A nanobody against an archaeal DUF2551 protein

The surface that this nanobody covered lay on an archaeal DUF2551 domain-containing protein. It was made of helices and a short loop, with a greasy patch bordered by basic and acidic side chains. All the structures and outcomes here came from computer prediction, and none from an experiment.

The target's sequence was: MEPLRLRIKRRLEVYLELDIDGIRKFVINILLELKKVTVDMLYREINKKFKVSYSAVASTLGYIHSKLGILHAFKESYKTPTVYSLKEEYVDLIKSALVNKKPISIS

The starting nanobody was: QVQLQESGGGLVQPGGSLRLSCAASGTIDDDSALGWYRQAPGKERELVASILGLDNTDYAESVEGRFTISRDNVKNTLYLQMNSLKPEDTAMYYCRDYYGESWGQGTQVTVSS

The predicted pose of the binder on its target:
Amino acid sequence: MEPLRLRIKRRLEVYLELDIDGIRKFVINILLELKKVTVDMLYREINKKFKVSYSAVASTLGYIHSKLGILHAFKESYKTPTVYSLKEEYVDLIKSALVNKKPISIS
Amino acid sequence: QVQLQESGGGLVQPGGSLRLSCAASGTIDDDSALGWYRQAPGKERELVASILGLDNTDYAESVEGRFTISRDNVKNTLYLQMNSLKPEDTAMYYCRDYYGESWGQGTQVTVSS
């Protein structure tokens, strides 16, 4: 079984590699800056630069939480919004993935 | 491990439509990261559409609003619906399974009158 950290690294790299319009990179940077976010907060921040639906933002946060595994999620009650924050043990990994460039192939 | 087979390419007139299919030998599920690339002669292979999990999609600006990526987990098939085709969409189209680290062999799309 591969270490959990290596699995998260690979998934984060793929997540960012597949970012065509730049929204995923923008979201990850917001998460690094704000520490704690809700879907509503992220929606407002993203729409300062991009035109995205509320449901798309919710889906994005859900994916980062459940499939990338880099977020804590806290819900005080079922009537309150879920609050997401980055898992501190992965912040260095996330910052590295944001600045990482793929090597240029000469062949 | 996972083998991918594209189909559905062909010759079509400008404004026409095609639906590409990518059949996988393994499981495609909500944990998959999948994409469609294209490569025109003399050009670099480019990502045109991707889908992460069930519905987290992204598209190249050149195809936004015209192409739709989707998948069928029962049939283990990834799709690319291509509408309003233009001559500049002419290319070999490849599907890719990122976590399975595999590519299909490609299907040719030619848009010409």
């Amino acid at each position: 079984m591969e270490p959990l950290r290596l699995r998260i690294k690979r998934r984060l790299e793929v997540y960012l590699e597949l970012d065509i319009d730049g929204i995923r990179k923008f979201v990850i940077n917001i998460l690094l800056e704000l520490k704690k976010v809700t879907v509503d907060m992220l929606y407002r921040e993203i729409n300062k630069k991009f035109k995205v639906s509320y449901s798309a933002v919710a889906s994005t946060l859900g994916y980062i939480h459940s499939k990338l595994g880099i977020l804590h999620a806290f819900k005080e009650s079922y009537k309150t919004p879920t609050v997401y924050s980055l898992k501190e043990e992965y912040v260095d990994l996330i910052k590295s993935a944001l600045v990482n460039k793929k090597p240029i192939s000469i062949s | 491990q996972v083998q991918l087979q594209e189909s559905g390419g062909g010759l079509v007139q400008p404004g026409g439509s095609l639906r590409l299919s990518c059949a996988a030998s393994g499981t495609i599920d909500d944990d998959s990261a999948l994409g469609w690339y294209r490569q025109a002669p003399g050009k670099e292979r480019e990502l045109v559409a991707s889908i992460l999990g069930l519905d987290n999609t992204d598209y190249a600006e050149s195809v936004e609003g015209r192409f739709t990526i989707s998948r069928d987990n029962v049939k283990n098939t990834l799709y690319l619906q291509m509408n309003s085709l233009k001559p500049e969409d002419t290319a070999m189209y490849y599907c890719r399974d990122y976590y399975g680290e595999s590519w299909g062999q490609g299907t040719q799309v030619t848009v010409s009158s």

Residues are numbered sequentially along each chain, without an antibody numbering scheme. At each step a script made substitutions in the nanobody, and the variant was compared with the best design so far, which I will call the template.

We begin with Gly53 to Tyr, in CDR2, which greatly weakened the modelled interaction. The glycine had only grazed the target's Tyr63, and the variant could not be placed reliably. Perhaps the loop had no room for a ring, or needed glycine's flexibility.

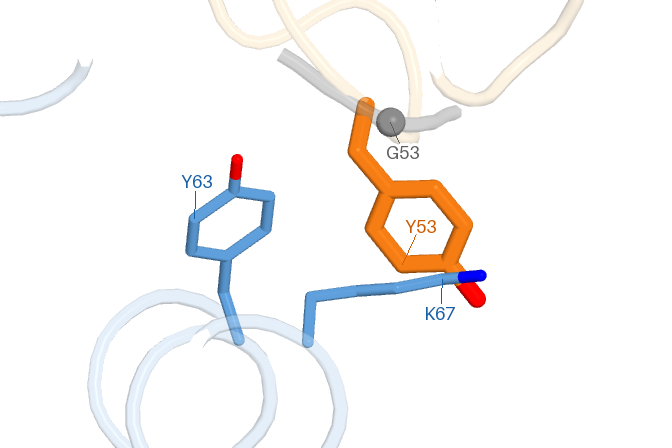
Gly53 to Tyr near the target's Tyr63 and Lys67, with the old side chain gray, the new one orange and target residues blue. Here and below, any dashes link polar atoms that lie close in one sampled model; only those that persist from model to model count as bonds in the text.

The next step combined Asp30 to His in CDR1, Ser50 to Tyr and Asp55 to Leu in CDR2, and Tyr99 to Asp in CDR3. It badly underperformed in silico. Asp30 had formed a salt bridge with the target's Lys67, Ser50 had touched its Leu18, Asp55 had hydrogen-bonded to its Ser59, and Tyr99 had rested against its Arg11 and Val14. With no trustworthy complex, the blame could not be divided.

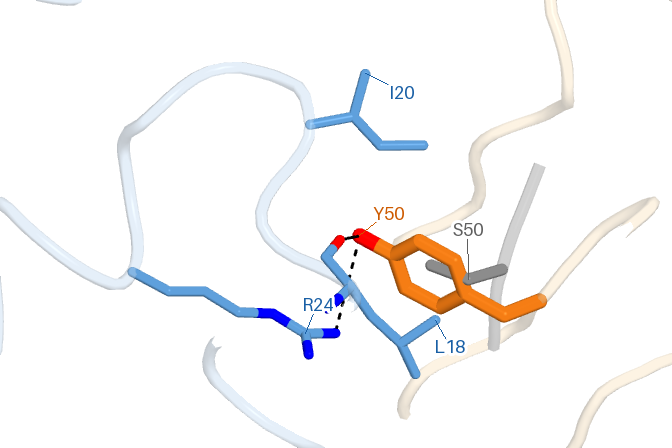
Ser50 to Tyr, with the target's Leu18, Ile20 and Arg24.

Asp31 to Glu in CDR1, with Leu52 to Arg in CDR2, was expected to hurt severely. Asp31 had paired with the target's Arg11 and Lys67, while Leu52 had nestled among its Tyr15, Leu18, Arg24 and Tyr63. The variant's position was uncertain, but a positive charge in that largely greasy site, beside an arginine, was a plausible liability.

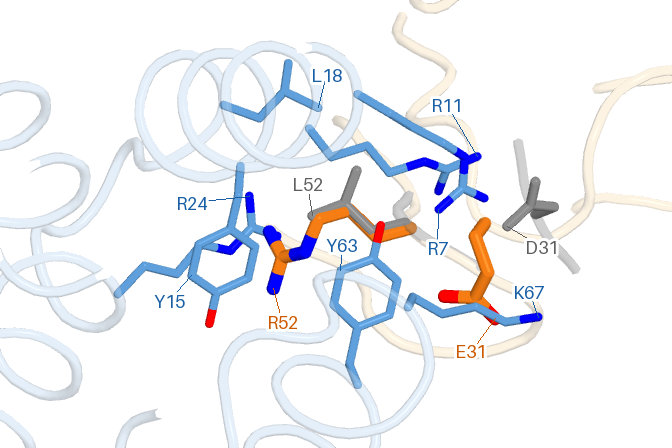
Leu52 to Arg and Asp31 to Glu, laid onto the template's pose, near the target's Arg11, Tyr15, Leu18, Arg24, Tyr63 and Lys67.

With Asp30 to Tyr, Asp31 to Met and Ala33 to Tyr in CDR1, plus Tyr99 to His in CDR3, the modelled interaction became much weaker. No dependable arrangement emerged. The loop had given up the acids that met the target's Arg11 and Lys67, and gained bulk where alanine had skimmed its Val14 and Leu18. Either change, or the smaller ring at 99, might have mattered.

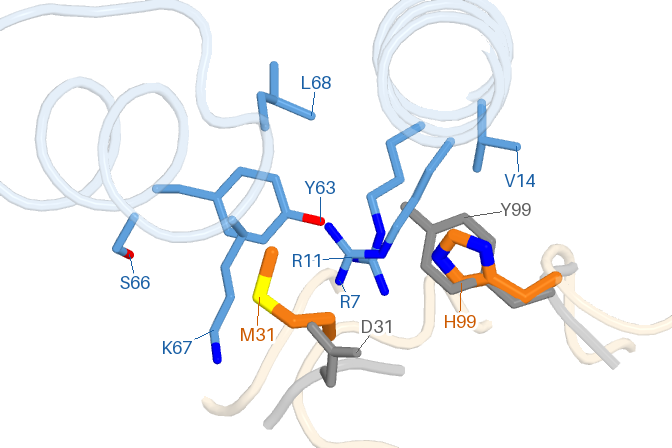
Tyr99 to His and Asp31 to Met, laid onto the template's pose, near the target's Arg11, Val14, Tyr63 and Lys67.

Then came Asp30 to Glu in CDR1, Ser50 to Thr and Asp58 to Phe in CDR2, and Tyr98 to Trp in CDR3, which together underperformed by a wide margin in silico. Asp58 had hydrogen-bonded to the backbone of the target's Ile20 and Asp21, something a phenyl ring cannot do. Tyr98 had lain against the target's Val14 and Leu18. All four side chains grew, so crowding was possible, but the prediction was too uncertain to show it.

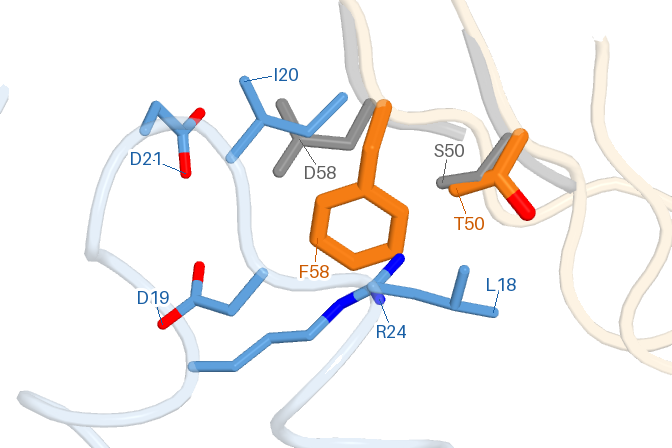
Asp58 to Phe and Ser50 to Thr, laid onto the template's pose, with the target's Leu18, Asp19, Ile20, Asp21 and Arg24.

Asn56 to Asp in CDR2 and Tyr98 to Asn in CDR3 made the modelled interaction far weaker. Asn56 had only brushed the target's Arg24, Ser59, Thr60 and Tyr63. Asparagine at 98 probably covered the target's Val14 and Leu18 less well than tyrosine, although no credible complex was available to check.

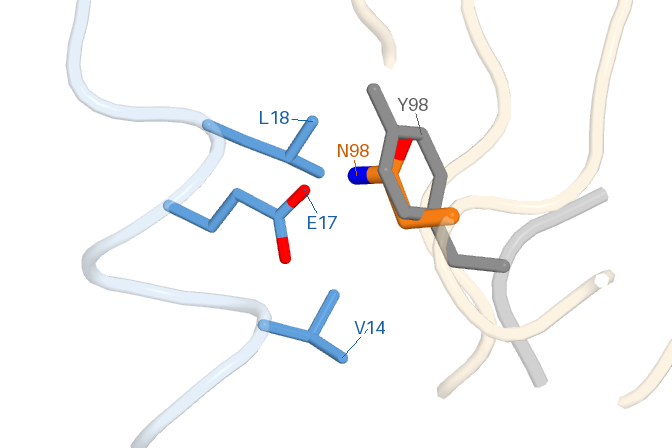
Tyr98 to Asn, laid onto the template's pose, with the target's Val14, Glu17 and Leu18.

A set within CDR2, Leu52 to Tyr, Asp55 to Arg, Asp58 to Ser and Tyr59 to Ala, was expected to hurt greatly. It enlarged the residue facing the target's Tyr15 and Leu18, reversed the charge beside its Ser59, and trimmed the side chains near its Ile20. The variant found no convincing placement, and no single cause could be identified.

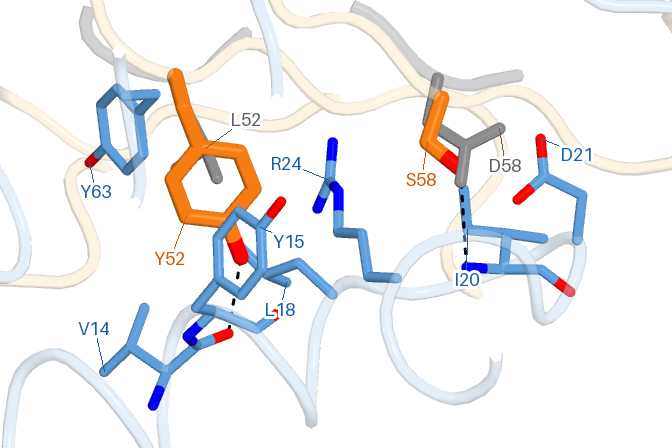
Leu52 to Tyr and Asp58 to Ser, with the target's Tyr15, Leu18, Ile20, Asp21, Arg24 and Tyr63.

Asp30 to Leu, alone in CDR1, underperformed in silico. The salt bridge to the target's Lys67 vanished, and leucine found no lasting partner. The neighbouring Asp31 also lost its bridge to that lysine and merely leaned against it. This suggested that the acid had helped hold CDR1 against the basic edge of the site.

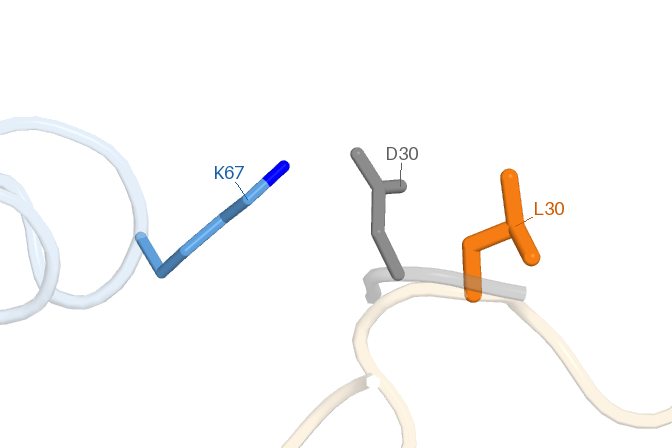
Asp30 to Leu, with the target's Lys67.

Asn56 to Gln, in CDR2, strengthened the modelled interaction. Where asparagine had made only glancing contact, glutamine hydrogen-bonded to the target's Thr60 and the backbone of its Ser59, and settled against its Tyr63. Its own backbone bonded to the target's Arg24. One extra methylene apparently brought the amide within reach, and this variant became the template.

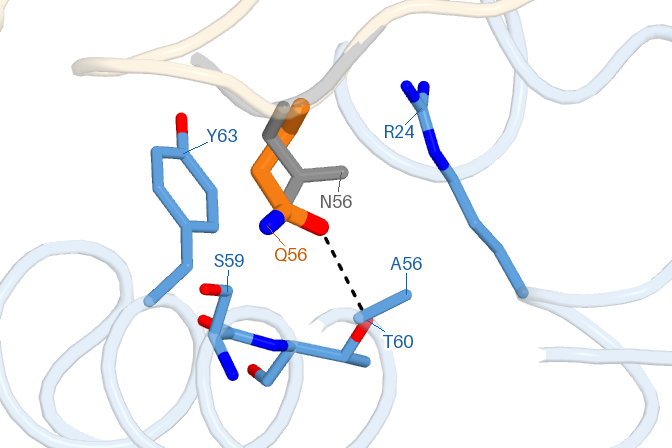
Asn56 to Gln, with the target's Arg24, Ser59, Thr60 and Tyr63.

Gln56 to Tyr with Asp58 to Asn, both in CDR2, was expected to hurt considerably. Tyrosine bonded to the target's Tyr15 and Thr60, and Asn58 bonded to its Ile20 backbone and Asp21 without the former charge repulsion. Yet the hydrogen bonds to the target's Ser59, from both position 56 and Asp55, disappeared, as did the backbone bond to its Arg24. The ring may have pushed that part of the loop away.

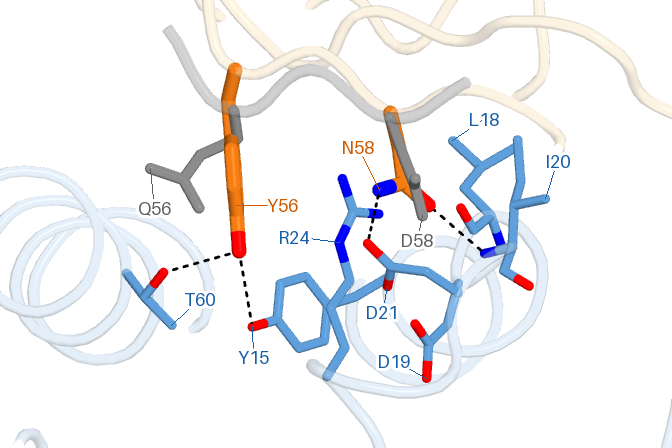
Asp58 to Asn and Gln56 to Tyr, with the target's Tyr15, Ile20, Asp21, Arg24 and Thr60.

Ser50 to Phe and Tyr59 to Phe, also in CDR2, outperformed the template in silico and were carried forward. Serine had touched only the target's Leu18, whereas Phe50 also reached its Ile20 and Arg24. Position 59 still hardly met the target. Asp58 gained a salt bridge to the target's Arg24, while Gln56 lost its backbone bond there. Fuller coverage of the greasy patch may have helped, but neither substitution was tested alone.

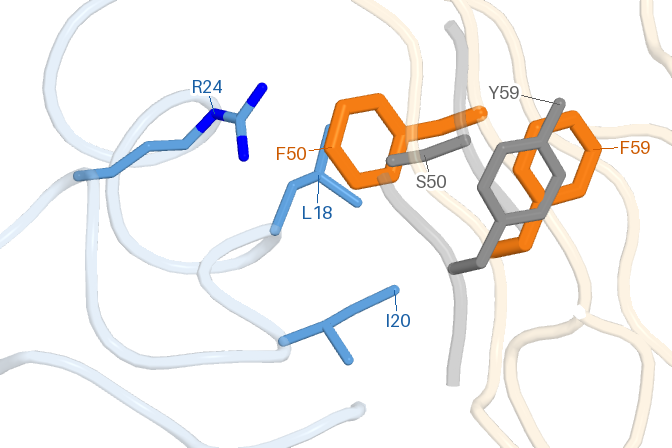
Ser50 to Phe and Tyr59 to Phe, with the target's Leu18, Ile20 and Arg24.

Tyr98 to Arg, by itself in CDR3, sharply weakened the modelled interaction. Tyrosine had covered the target's Val14 and Leu18, with its backbone bonded to the target's Arg10. The variant could not be positioned with confidence, suggesting that this particular template relied on the ring.

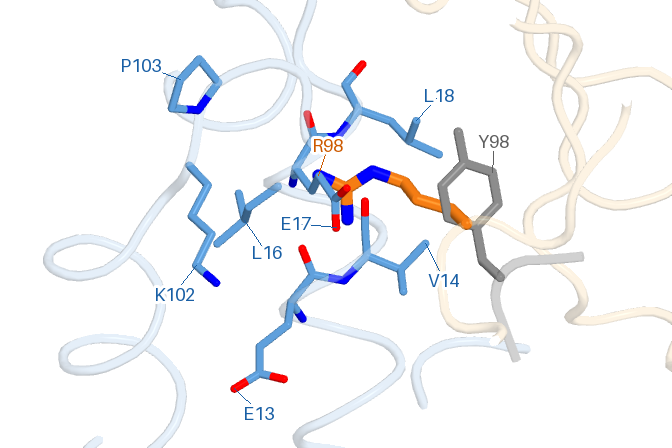
Tyr98 to Arg, laid onto the template's pose, with the target's Val14, Glu17 and Leu18.

In CDR2, Asp58 to Ser with Phe59 to Tyr fell far behind the template in silico. Serine gave up the salt bridge to the target's Arg24 and made only faint contact, while position 59 stayed peripheral. Asp55 and Gln56 lost their bonds to the target's Ser59 and Thr60, and Asp31 traded the target's Lys67 for its Arg7. The whole interface seemed to have shifted.

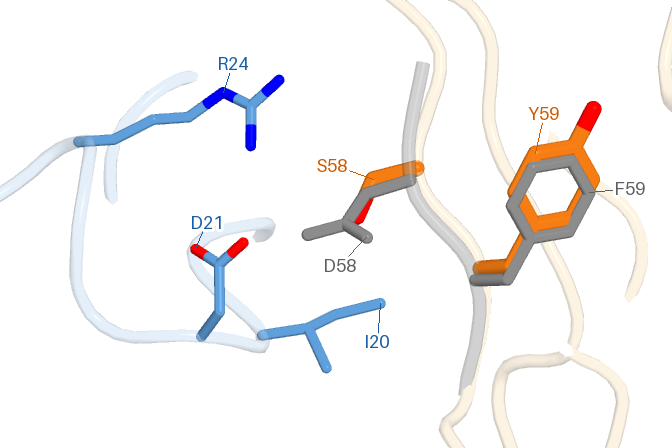
Asp58 to Ser and Phe59 to Tyr, with the target's Ile20, Asp21 and Arg24.

Gln56 to Lys in CDR2, paired with Tyr99 to Ile in CDR3, was expected to do substantial harm. Glutamine had bonded to the target's Thr60, and tyrosine had lain on its Arg11 and Val14 while bonding to its Tyr63. Lysine cannot accept a hydrogen bond and isoleucine has no hydroxyl, but without a reliable complex those explanations remained guesses.

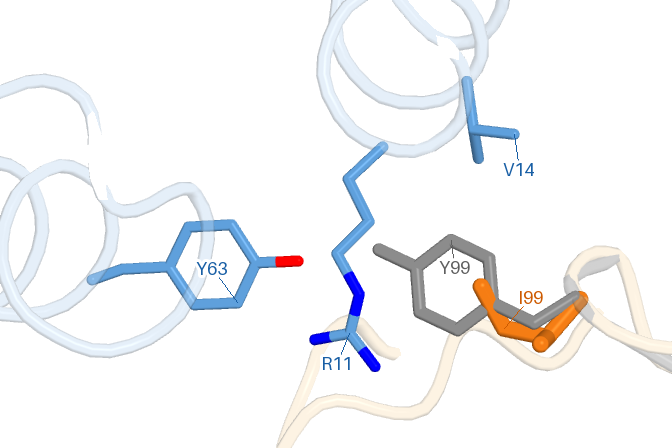
Tyr99 to Ile, laid onto the template's pose, with the target's Arg11, Val14 and Tyr63.

Phe50 to Ser and Asp58 to Asn, in CDR2, left the modelled interaction about the same, so the template stayed. Ser50 touched only the target's Leu18. Asn58 bonded to that leucine's backbone, shedding both the bridge to the target's Arg24 and the repulsion from its Asp21. Glu101 in CDR3 lost its bridge to the target's Arg10. Gains and losses apparently balanced, and the ring at 50 was dispensable in this pairing.

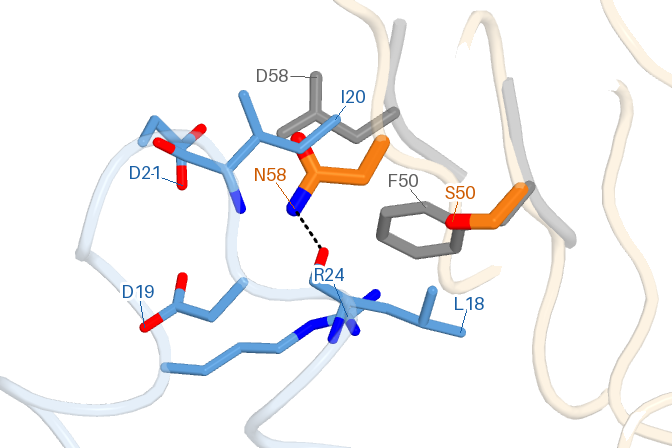
Asp58 to Asn and Phe50 to Ser, with the target's Leu18, Ile20, Asp21 and Arg24.

Phe50 to Ser and Asp58 to Ser in CDR2, together with Tyr98 to Arg and Gly100 to Arg in CDR3, strengthened the modelled interaction and gave a new template. Ser50 bonded to the backbone of the target's Leu18, and Ser58 to the backbone of its Ile20 and Asp21 as well as the Asp21 side chain. Arg98 kept contact with the target's Val14 and formed a salt bridge with its Glu17, despite lying near its Arg10. Arg100 made no persistent contact, and Gln56 regained its bond to the target's Arg24.

Both Arg98 and Ser58 had fared badly beside Phe50. Removing that ring may have let the nanobody settle where they could work, although the credit belonged to the four substitutions together.

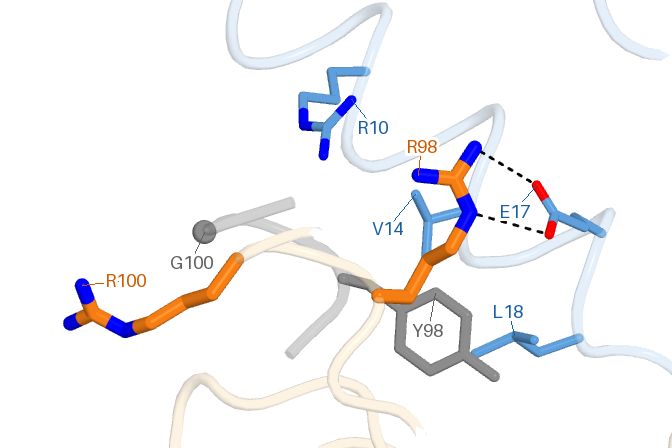
Tyr98 to Arg and Gly100 to Arg, with the target's Arg10, Val14, Glu17 and Leu18.

With Ser50 to Pro, in CDR2, the modelled interaction grew much weaker. Proline touched the target's Leu18 and Ile20 but could not donate a hydrogen bond to the Leu18 backbone. Ser58 lost its hold on the target's Ile20, and Gln56 its bond to the target's Arg24. The constrained backbone may have distorted CDR2.

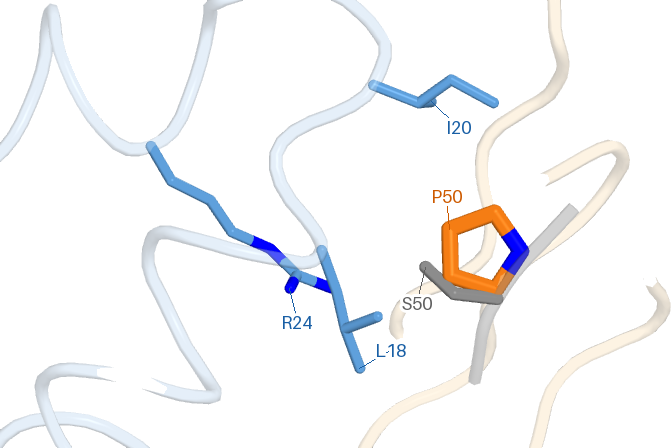
Ser50 to Pro, with the target's Leu18, Ile20 and Arg24.

The best design overall was therefore the template carrying Asn56 to Gln, Asp58 to Ser, Tyr59 to Phe, Tyr98 to Arg and Gly100 to Arg, with position 50 back at serine. It far outperformed the starting nanobody in silico, and its interface was predicted with confidence.

Its sequence was: QVQLQESGGGLVQPGGSLRLSCAASGTIDDDSALGWYRQAPGKERELVASILGLDQTSFAESVEGRFTISRDNVKNTLYLQMNSLKPEDTAMYYCRDRYRESWGQGTQVTVSS

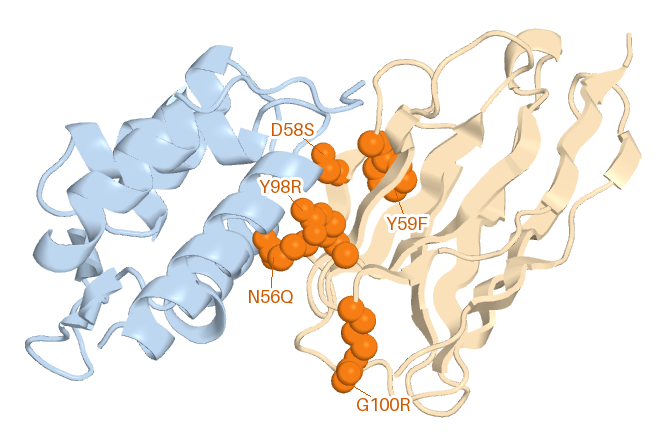
The final complex, with the target pale blue, the nanobody pale orange and the side chains that differ from the start as orange spheres.

So what did this target want? The predictions favored hydrophobic cover at the centre, with the nanobody's framework Leu47 against the target's Leu18 and Ile20, Leu52 among its Tyr15, Leu18 and Tyr63, and Tyr99 over its Arg11 and Val14. Around that core they favored complementary charges: acids at 30 and 31 on the side of the target's Lys67 and Arg11, Glu101 facing its Arg10, and Arg96 facing its Glu17.

The clearest single gain was glutamine at 56, long enough to reach the target's Ser59 and Thr60 alongside Asp55. Small hydroxyl side chains at 50 and 58 suited the backbone around the target's short loop, and Arg98 suited its Glu17, but these were favored as a set that included Arg100.

The predictions argued against tyrosine at 53, proline at 50, leucine at 30, and arginine at 98 introduced alone beside Phe50. Replacements at 52, 55 and 99 also fared poorly, though always in company, so those positions deserved caution rather than a firm rule.